Designing a minibinder against methylmalonyl-CoA epimerase

The target is a bacterial methylmalonyl-CoA epimerase, an enzyme that interconverts the two epimers of methylmalonyl-CoA.

Its sequence is: MIEDKILKINKIDHIGIAVKSLDDVKTFYSNVLKLDAFDVEEVESQGVKILAFKVGDSKIEFLEAIKDDSPIKKFVEKKGSGIHHIAYEVDNIEEALDELESEGVVLIDKKPRRGLHNKKIAFLHPKSSSGILTELVEK

The starting binder has 83 residues and three helices: GRRRRGGEAAALYEFAFNYGPPATEEEIIDDIAYIAELKAKLAATTDPELREMLEDVIDLKELRLAIEIRSLAKRRAAERRRQ

The site is built largely from strands. Binder helix 3 lies across Val43, Val48, Ile50, His85 and Phe123, helix 2 faces Arg113 and Arg114, and the preceding loop meets His117. Residues with three-letter names are the target's unless assigned to the binder, and all swaps are in the binder. The structures and binding effects described here are all computed, and none is measured. Each mutant is compared with the parent sequence, meaning the best design so far.

The first mutant swaps glycine 1 to glutamine, valine 57 to aspartate and isoleucine 67 to tyrosine. The glycine has no steady contact, the valine rests on Phe123 and Leu133, and the isoleucine on Val43. Predicted binding is about the same, so the parent stays. The pose differs, however, with the aspartate against Val106 and near Glu101 and the tyrosine free, so this says little about tolerance in the original pose.

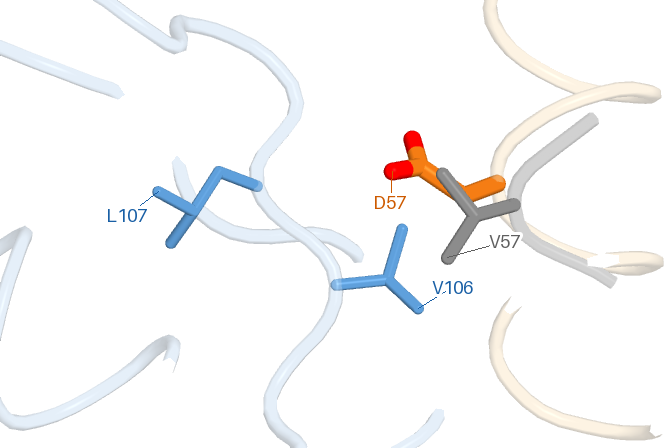
Valine 57 to aspartate near target Val106 and Leu107, with the old binder laid onto the new pose, the old side chain gray, the new one orange and target residues blue. Throughout, dashed lines are the polar contacts of just the one model drawn; some don't hold up in repeat predictions, and the text doesn't count them.

Next come glycine 1 to serine, tyrosine 19 to glutamate and tyrosine 34 to phenylalanine. Tyrosine 19 hydrogen-bonds through its backbone to His117, while tyrosine 34 lies against Arg113 and hydrogen-bonds to Asp109. The mutant is expected to bind much like the parent and is dropped. The glutamate pairs with Lys59, and the phenylalanine keeps the packing without the hydrogen bond, so gains and losses may cancel.

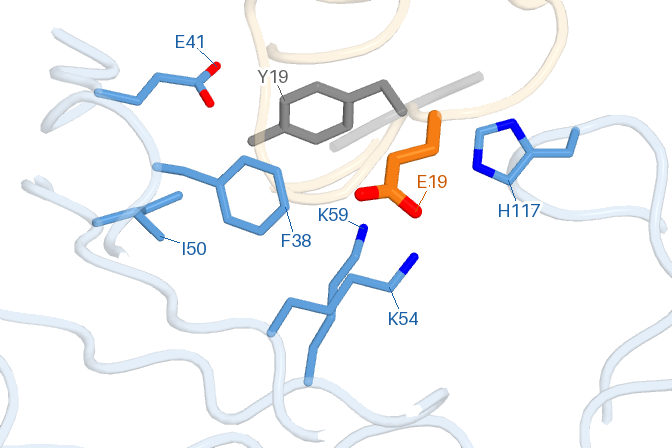
Tyrosine 19 to glutamate, with target Phe38, Lys59 and His117.

Lysine 61 to glutamate and leucine 63 to glutamate replace residues that lie on Ile121 and Phe123, and on Val43, Gln46, Val48 and Ile50, respectively. A weaker binder is expected, and no reliable pose emerges. Burying carboxylates against these mostly nonpolar surfaces is probably costly.

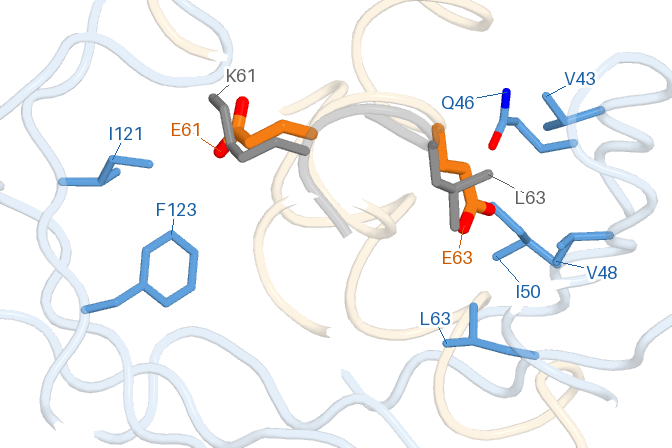
Lysine 61 and leucine 63 to glutamate, laid onto the earlier pose, with target Val48, Ile50 and Phe123.

Another mutant combines proline 21 to alanine, aspartate 59 to leucine and lysine 61 to valine. The proline's backbone bonds to His117, the aspartate touches Pro71 and pairs with Lys74, and the lysine covers Ile121 and Phe123. Expected binding hardly moves, and the parent stands. The alanine keeps the backbone bond and the valine only grazes Phe123. The leucine nestles among Gln46, Val48, Pro71 and Ile72, perhaps making up for the lost salt bridge.

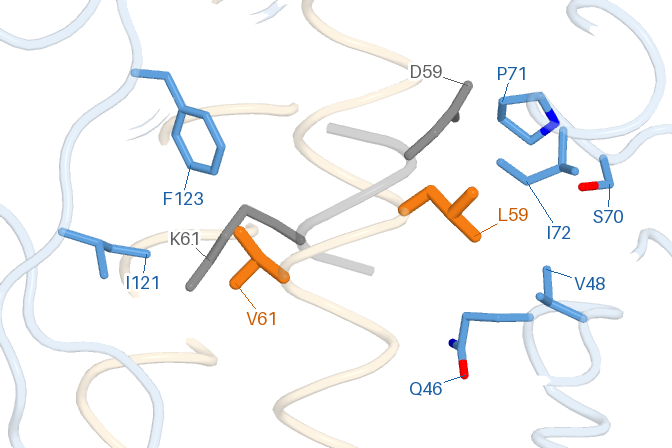
Aspartate 59 to leucine and lysine 61 to valine, with target Val48, Pro71 and Phe123.

Tyrosine 19 to glutamate returns, now with arginine 70 to lysine. The old residues hydrogen-bond to His117 and the Glu42 backbone, respectively. This mutant is expected to be a stronger binder and becomes the parent sequence. The glutamate pairs with Lys59, while the lysine keeps the backbone bond and adds a salt bridge to Glu41. Better charge matching is a plausible reason, though neither swap is tested alone.

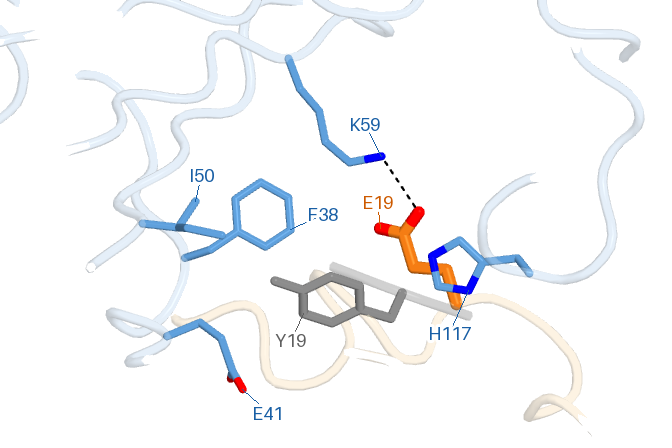
Tyrosine 19 to glutamate, with target Phe38, Glu41, Lys59 and His117.

On this parent come leucine 12 to alanine, glutamate 19 to serine and glutamate 62 to methionine. The leucine is free, glutamate 19 pairs with Lys59, and glutamate 62 brushes Gln46. No real change in binding is predicted, and none is kept. The serine bonds to His117 through its backbone, suggesting that the Lys59 salt bridge is replaceable.

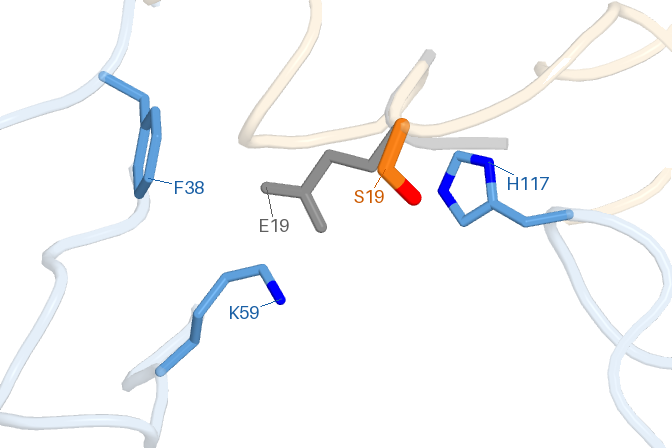
Glutamate 19 to serine, with target Phe38, Lys59 and His117.

Aspartate 31 to glycine, leucine 60 to glutamine and lysine 61 to tyrosine follow. The aspartate pairs with Arg114, the leucine sits on His85 and Phe123, and the lysine bonds to the Arg114 backbone. Expected binding weakens. The glycine loses its contact, the glutamine lies on His84 and Phe123, and the tyrosine covers Ile121 and Phe123. A polar amide in the leucine's place may cost something, as may a helix-loosening glycine.

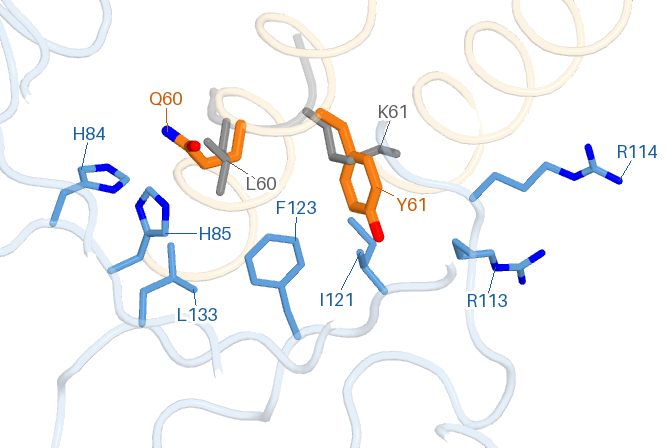
Leucine 60 to glutamine and lysine 61 to tyrosine, with target His84, His85, Ile121 and Phe123.

Leucine 12 to aspartate and glutamate 55 to valine, both lacking steady contacts, accompany tyrosine 34 to phenylalanine, where the tyrosine bonds to Asp109 and rests on Arg113. The result is expected to be a weaker binder. The ring still packs, but its hydrogen bond goes, as do salt bridges to Lys59 and Arg114. The same phenylalanine appeared in a neutral mutant, so the cause is uncertain.

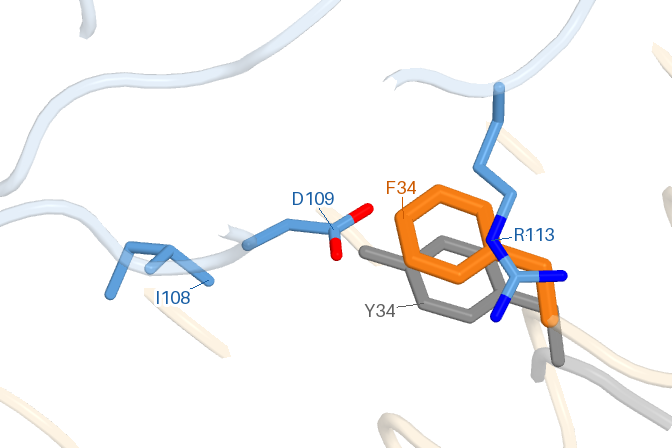
Tyrosine 34 to phenylalanine, with target Ile108, Asp109 and Arg113.

Aspartate 59 to tyrosine, leucine 60 to phenylalanine and arginine 64 to glutamine all fall in helix 3. The aspartate pairs with Lys74, the leucine contacts His85 and Phe123, and the arginine bonds to His14, His85 and Glu135. Weaker binding is predicted. The tyrosine reaches Gln46, Pro71 and Ile72, the phenylalanine leaves Phe123, and the glutamine keeps only a contact with Leu116. The pose shifts, perhaps to accommodate two adjacent rings.

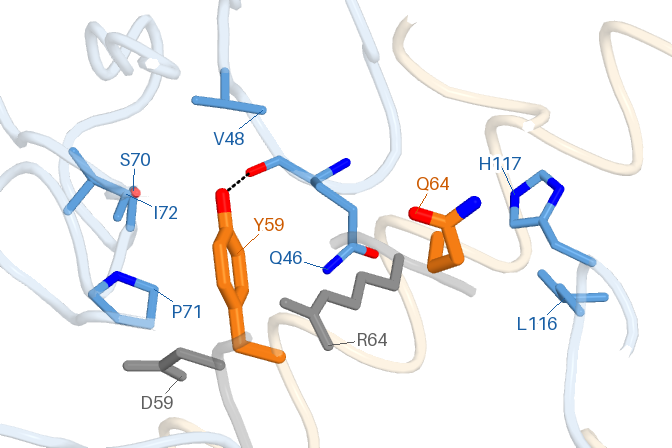
Arginine 64 to glutamine and aspartate 59 to tyrosine, with target Gln46, Pro71 and Leu116.

Glutamate 19 to glutamine, glutamate 27 to leucine and lysine 61 to arginine alter partners of Lys59, Arg114 and the Arg114 backbone, respectively. This mutant is expected to be weaker than the parent. The arginine gains Asp109 and the leucine lies against Arg114 and Asn118, but both glutamates' salt bridges disappear. Binder Asp31 and Glu68 also release Arg114, possibly leaving its charge poorly compensated.

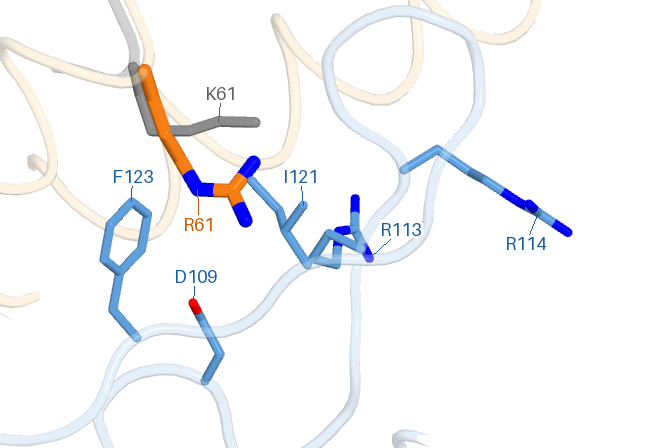
Lysine 61 to arginine, with target Asp109, Arg114 and Phe123.

Then come alanine 16 to glutamate, glutamate 37 to arginine and glutamate 68 to leucine. The alanine touches Phe38, glutamate 37 pairs with Arg113, and glutamate 68 meets Arg114 and Leu116. Predicted binding falls. The pose shifts, position 16 loses contact, and the leucine keeps Leu116 without the salt bridge. The new arginine faces Arg113, likely turning attraction into repulsion.

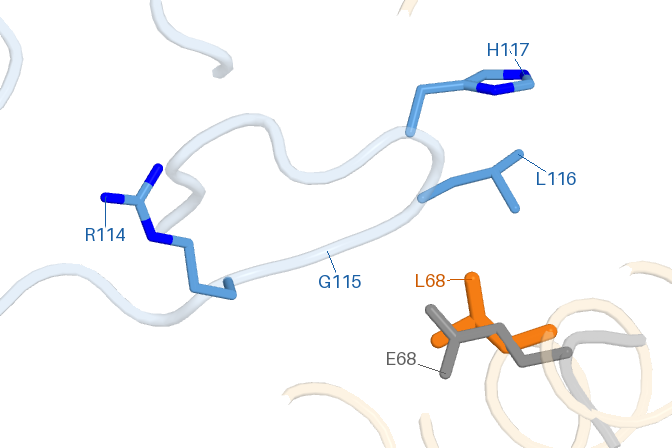
Glutamate 68 to leucine, with target Arg114, Leu116 and His117.

Aspartate 31 to serine, methionine 53 to alanine and arginine 64 to glutamate are tried together. The aspartate pairs with Arg114, the methionine spans Ile108, Leu124, His125 and Pro126, and the arginine bonds to His14, His85 and Glu135. The mutant is expected to be a far stronger binder and takes over as parent. Yet the serine is free, the alanine touches only Pro126, and the glutamate just skims Leu116. Smaller side chains might let the helices settle, as binder Lys61 regains Phe123, but the contacts do not explain so large a gain.

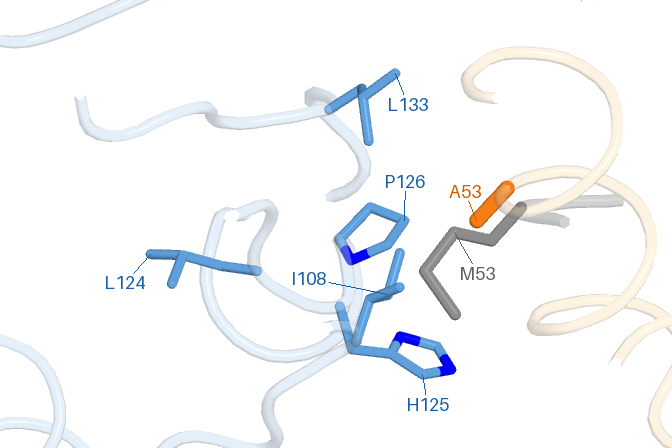
Methionine 53 to alanine, with target Ile108, His125 and Pro126.

Glutamate 19 to glutamine is now paired with isoleucine 67 to leucine. Here the glutamate only brushes Lys54 and Lys59, while the isoleucine covers Val43 and Ile50. Binding is expected to be similar, so the parent remains. The glutamine finds Phe38, and the leucine keeps both contacts and adds Glu41, as befits a conservative swap.

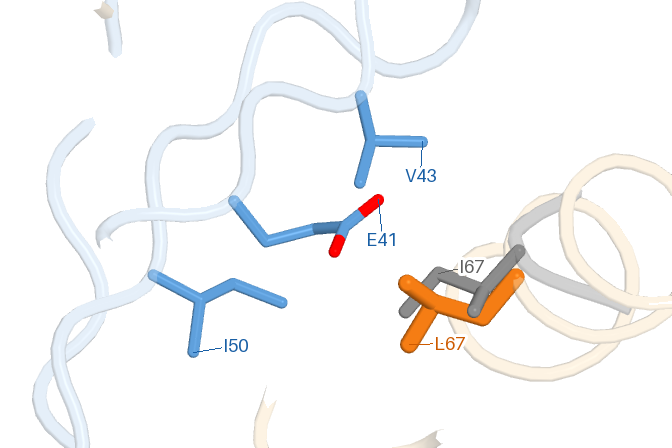
Isoleucine 67 to leucine, with target Glu41, Val43 and Ile50.

With glutamate 37 to glutamine, leucine 38 to lysine and alanine 66 to glutamate, the old residues respectively pair with Arg113, graze Ile108 and Asp109, and skim Val43, Ser45 and Gln46. A weaker binder is expected. The lysine pairs with Asp109 and the new glutamate bonds to Ser45, but these gains may not repay the lost Arg113 salt bridge.

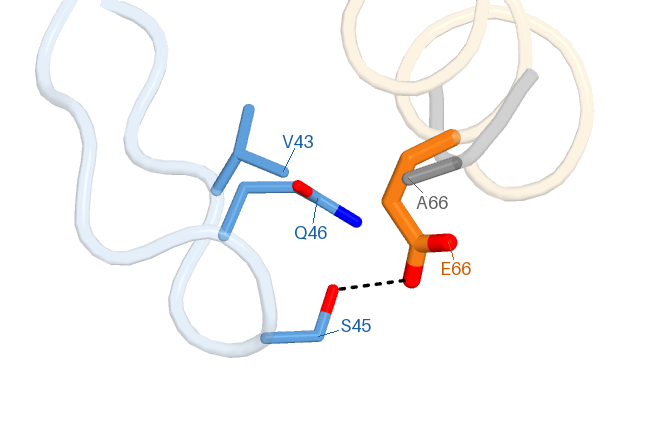
Alanine 66 to glutamate, with target Val43, Ser45 and Gln46.

Asparagine 18 to glycine, alanine 33 to glutamate and lysine 41 to arginine change a free loop residue, one grazing Arg113, and one bonded to the Ile108 backbone. This mutant is expected to be a stronger binder, and all three swaps carry forward. The glycine's backbone bonds to Lys59, the glutamate is free, and the arginine keeps its bond while also packing against Ile108. Loop flexibility and added packing may both help.

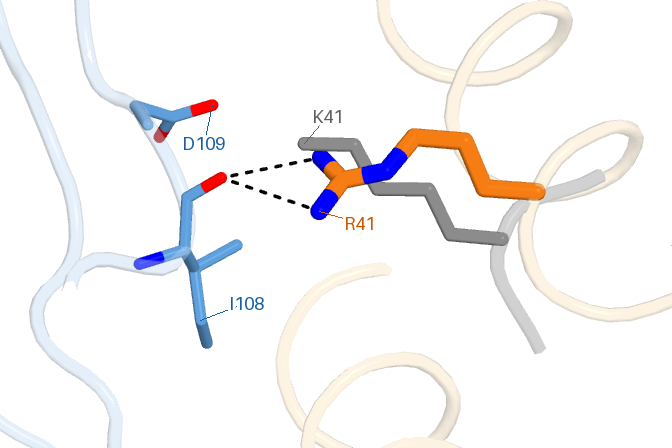
Lysine 41 to arginine, with target Ile108 and Asp109.

Next are glutamate 49 to aspartate, glutamate 52 to aspartate and leucine 63 to phenylalanine. The glutamates pair with Lys127 and with Lys78 and Lys79, respectively, and the leucine fills the patch around Val48. Predicted binding drops. The shorter acid at 49 loses Lys127, while that at 52 keeps both partners. The ring retains the leucine's contacts and reaches the target's Leu63, but may fit less comfortably.

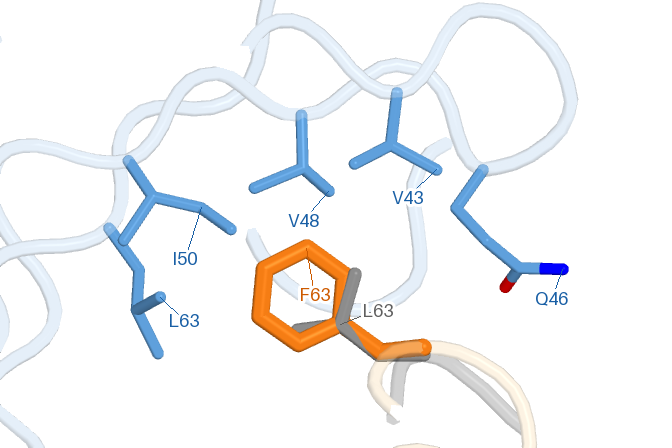
Leucine 63 to phenylalanine, with target Val43, Val48, Ile50 and Leu63.

Glutamate 26 to glutamine and glutamate 37 to proline replace acids that lie against Arg114 and pair with Arg113, respectively. The mutant is expected to bind more weakly. The pose shifts, the glutamine loses contact and the proline scarcely reaches Arg113. Besides removing a charge, proline probably distorts helix 2.

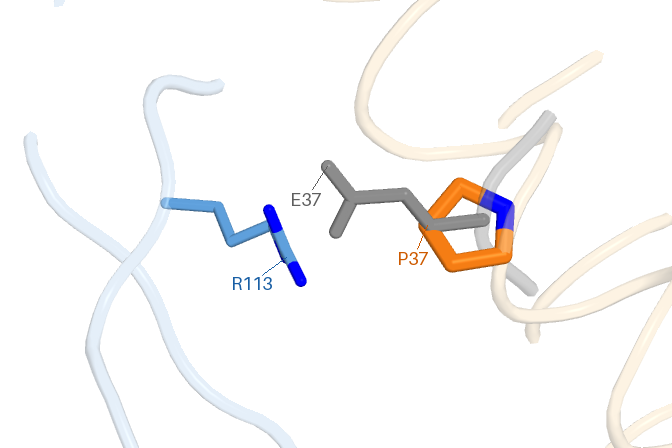
Glutamate 37 to proline, with target Arg113.

Glutamate 26 to tryptophan and leucine 63 to tyrosine change the residues against Arg114 and the Val48 patch. This is expected to be a far weaker binder. In a shifted pose, the tryptophan is free and the tyrosine holds only Val48 and Ile50. A bulky ring with a hydroxyl probably suits this patch poorly, though the tryptophan may share the blame.

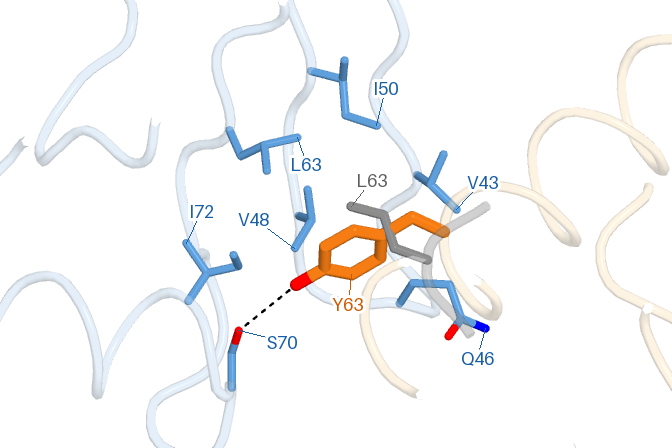
Leucine 63 to tyrosine, with target Val43, Gln46, Val48 and Ile50.

Glutamate 26 to leucine, leucine 60 to glutamine and isoleucine 67 to methionine affect contacts with Arg114, with His85 and Phe123, and with Val43 and Ile50, respectively. Weaker binding is expected. The methionine preserves its packing, but the new leucine hardly meets Arg114 and the glutamine loses Phe123, either of which could explain the decline.

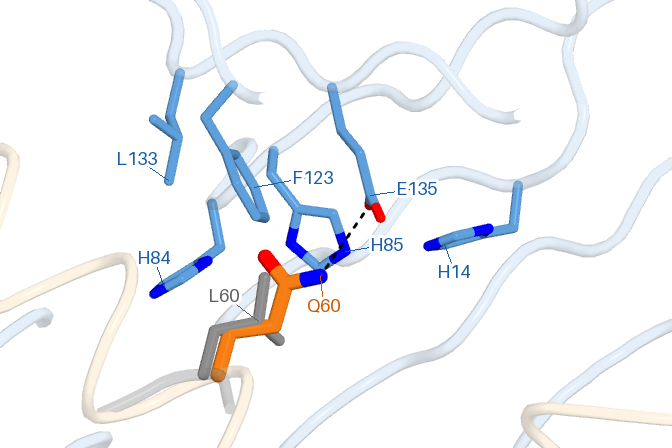
Leucine 60 to glutamine, with target His84, His85 and Phe123.

The best design is expected to be a far stronger binder than the start, with a confidently modelled interface. It carries glycine 18, glutamate 19, serine 31, glutamate 33, arginine 41, alanine 53, glutamate 64 and lysine 70.

Its sequence is: GRRRRGGEAAALYEFAFGEGPPATEEEIIDSIEYIAELKARLAATTDPELREALEDVIDLKELELAIEIKSLAKRRAAERRRQ

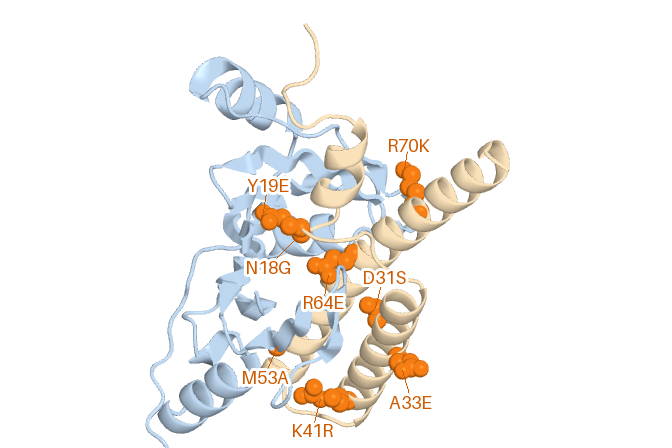
The final complex, with the target pale blue, the binder pale orange and side chains that differ from the start as orange spheres.

The predictions favor medium-sized aliphatic side chains along helix 3: binder Leu60 on His85 and Phe123, binder Leu63 in the Val48 patch, and isoleucine or leucine at 67 on Val43 and Ile50. Around these, they favor binder acids at 26, 27 and 30 by Arg114, at 37 by Arg113, and at 49 and 52 by the target's lysines. Binder Arg41 against Ile108, binder Lys70 against Glu41 and a glycine at 18 complete the rim, while position 19 is tolerant. Alanine at 53 and glutamate at 64 come with the largest predicted gain, even though that glutamate ends up near Glu135.

The predictions disfavor polar or aromatic replacements at binder positions 60 and 63, and removing the acid at 26 or 37. Every such mutant is expected to be weaker, although each carries other swaps too, so these are patterns across mutants rather than isolated effects.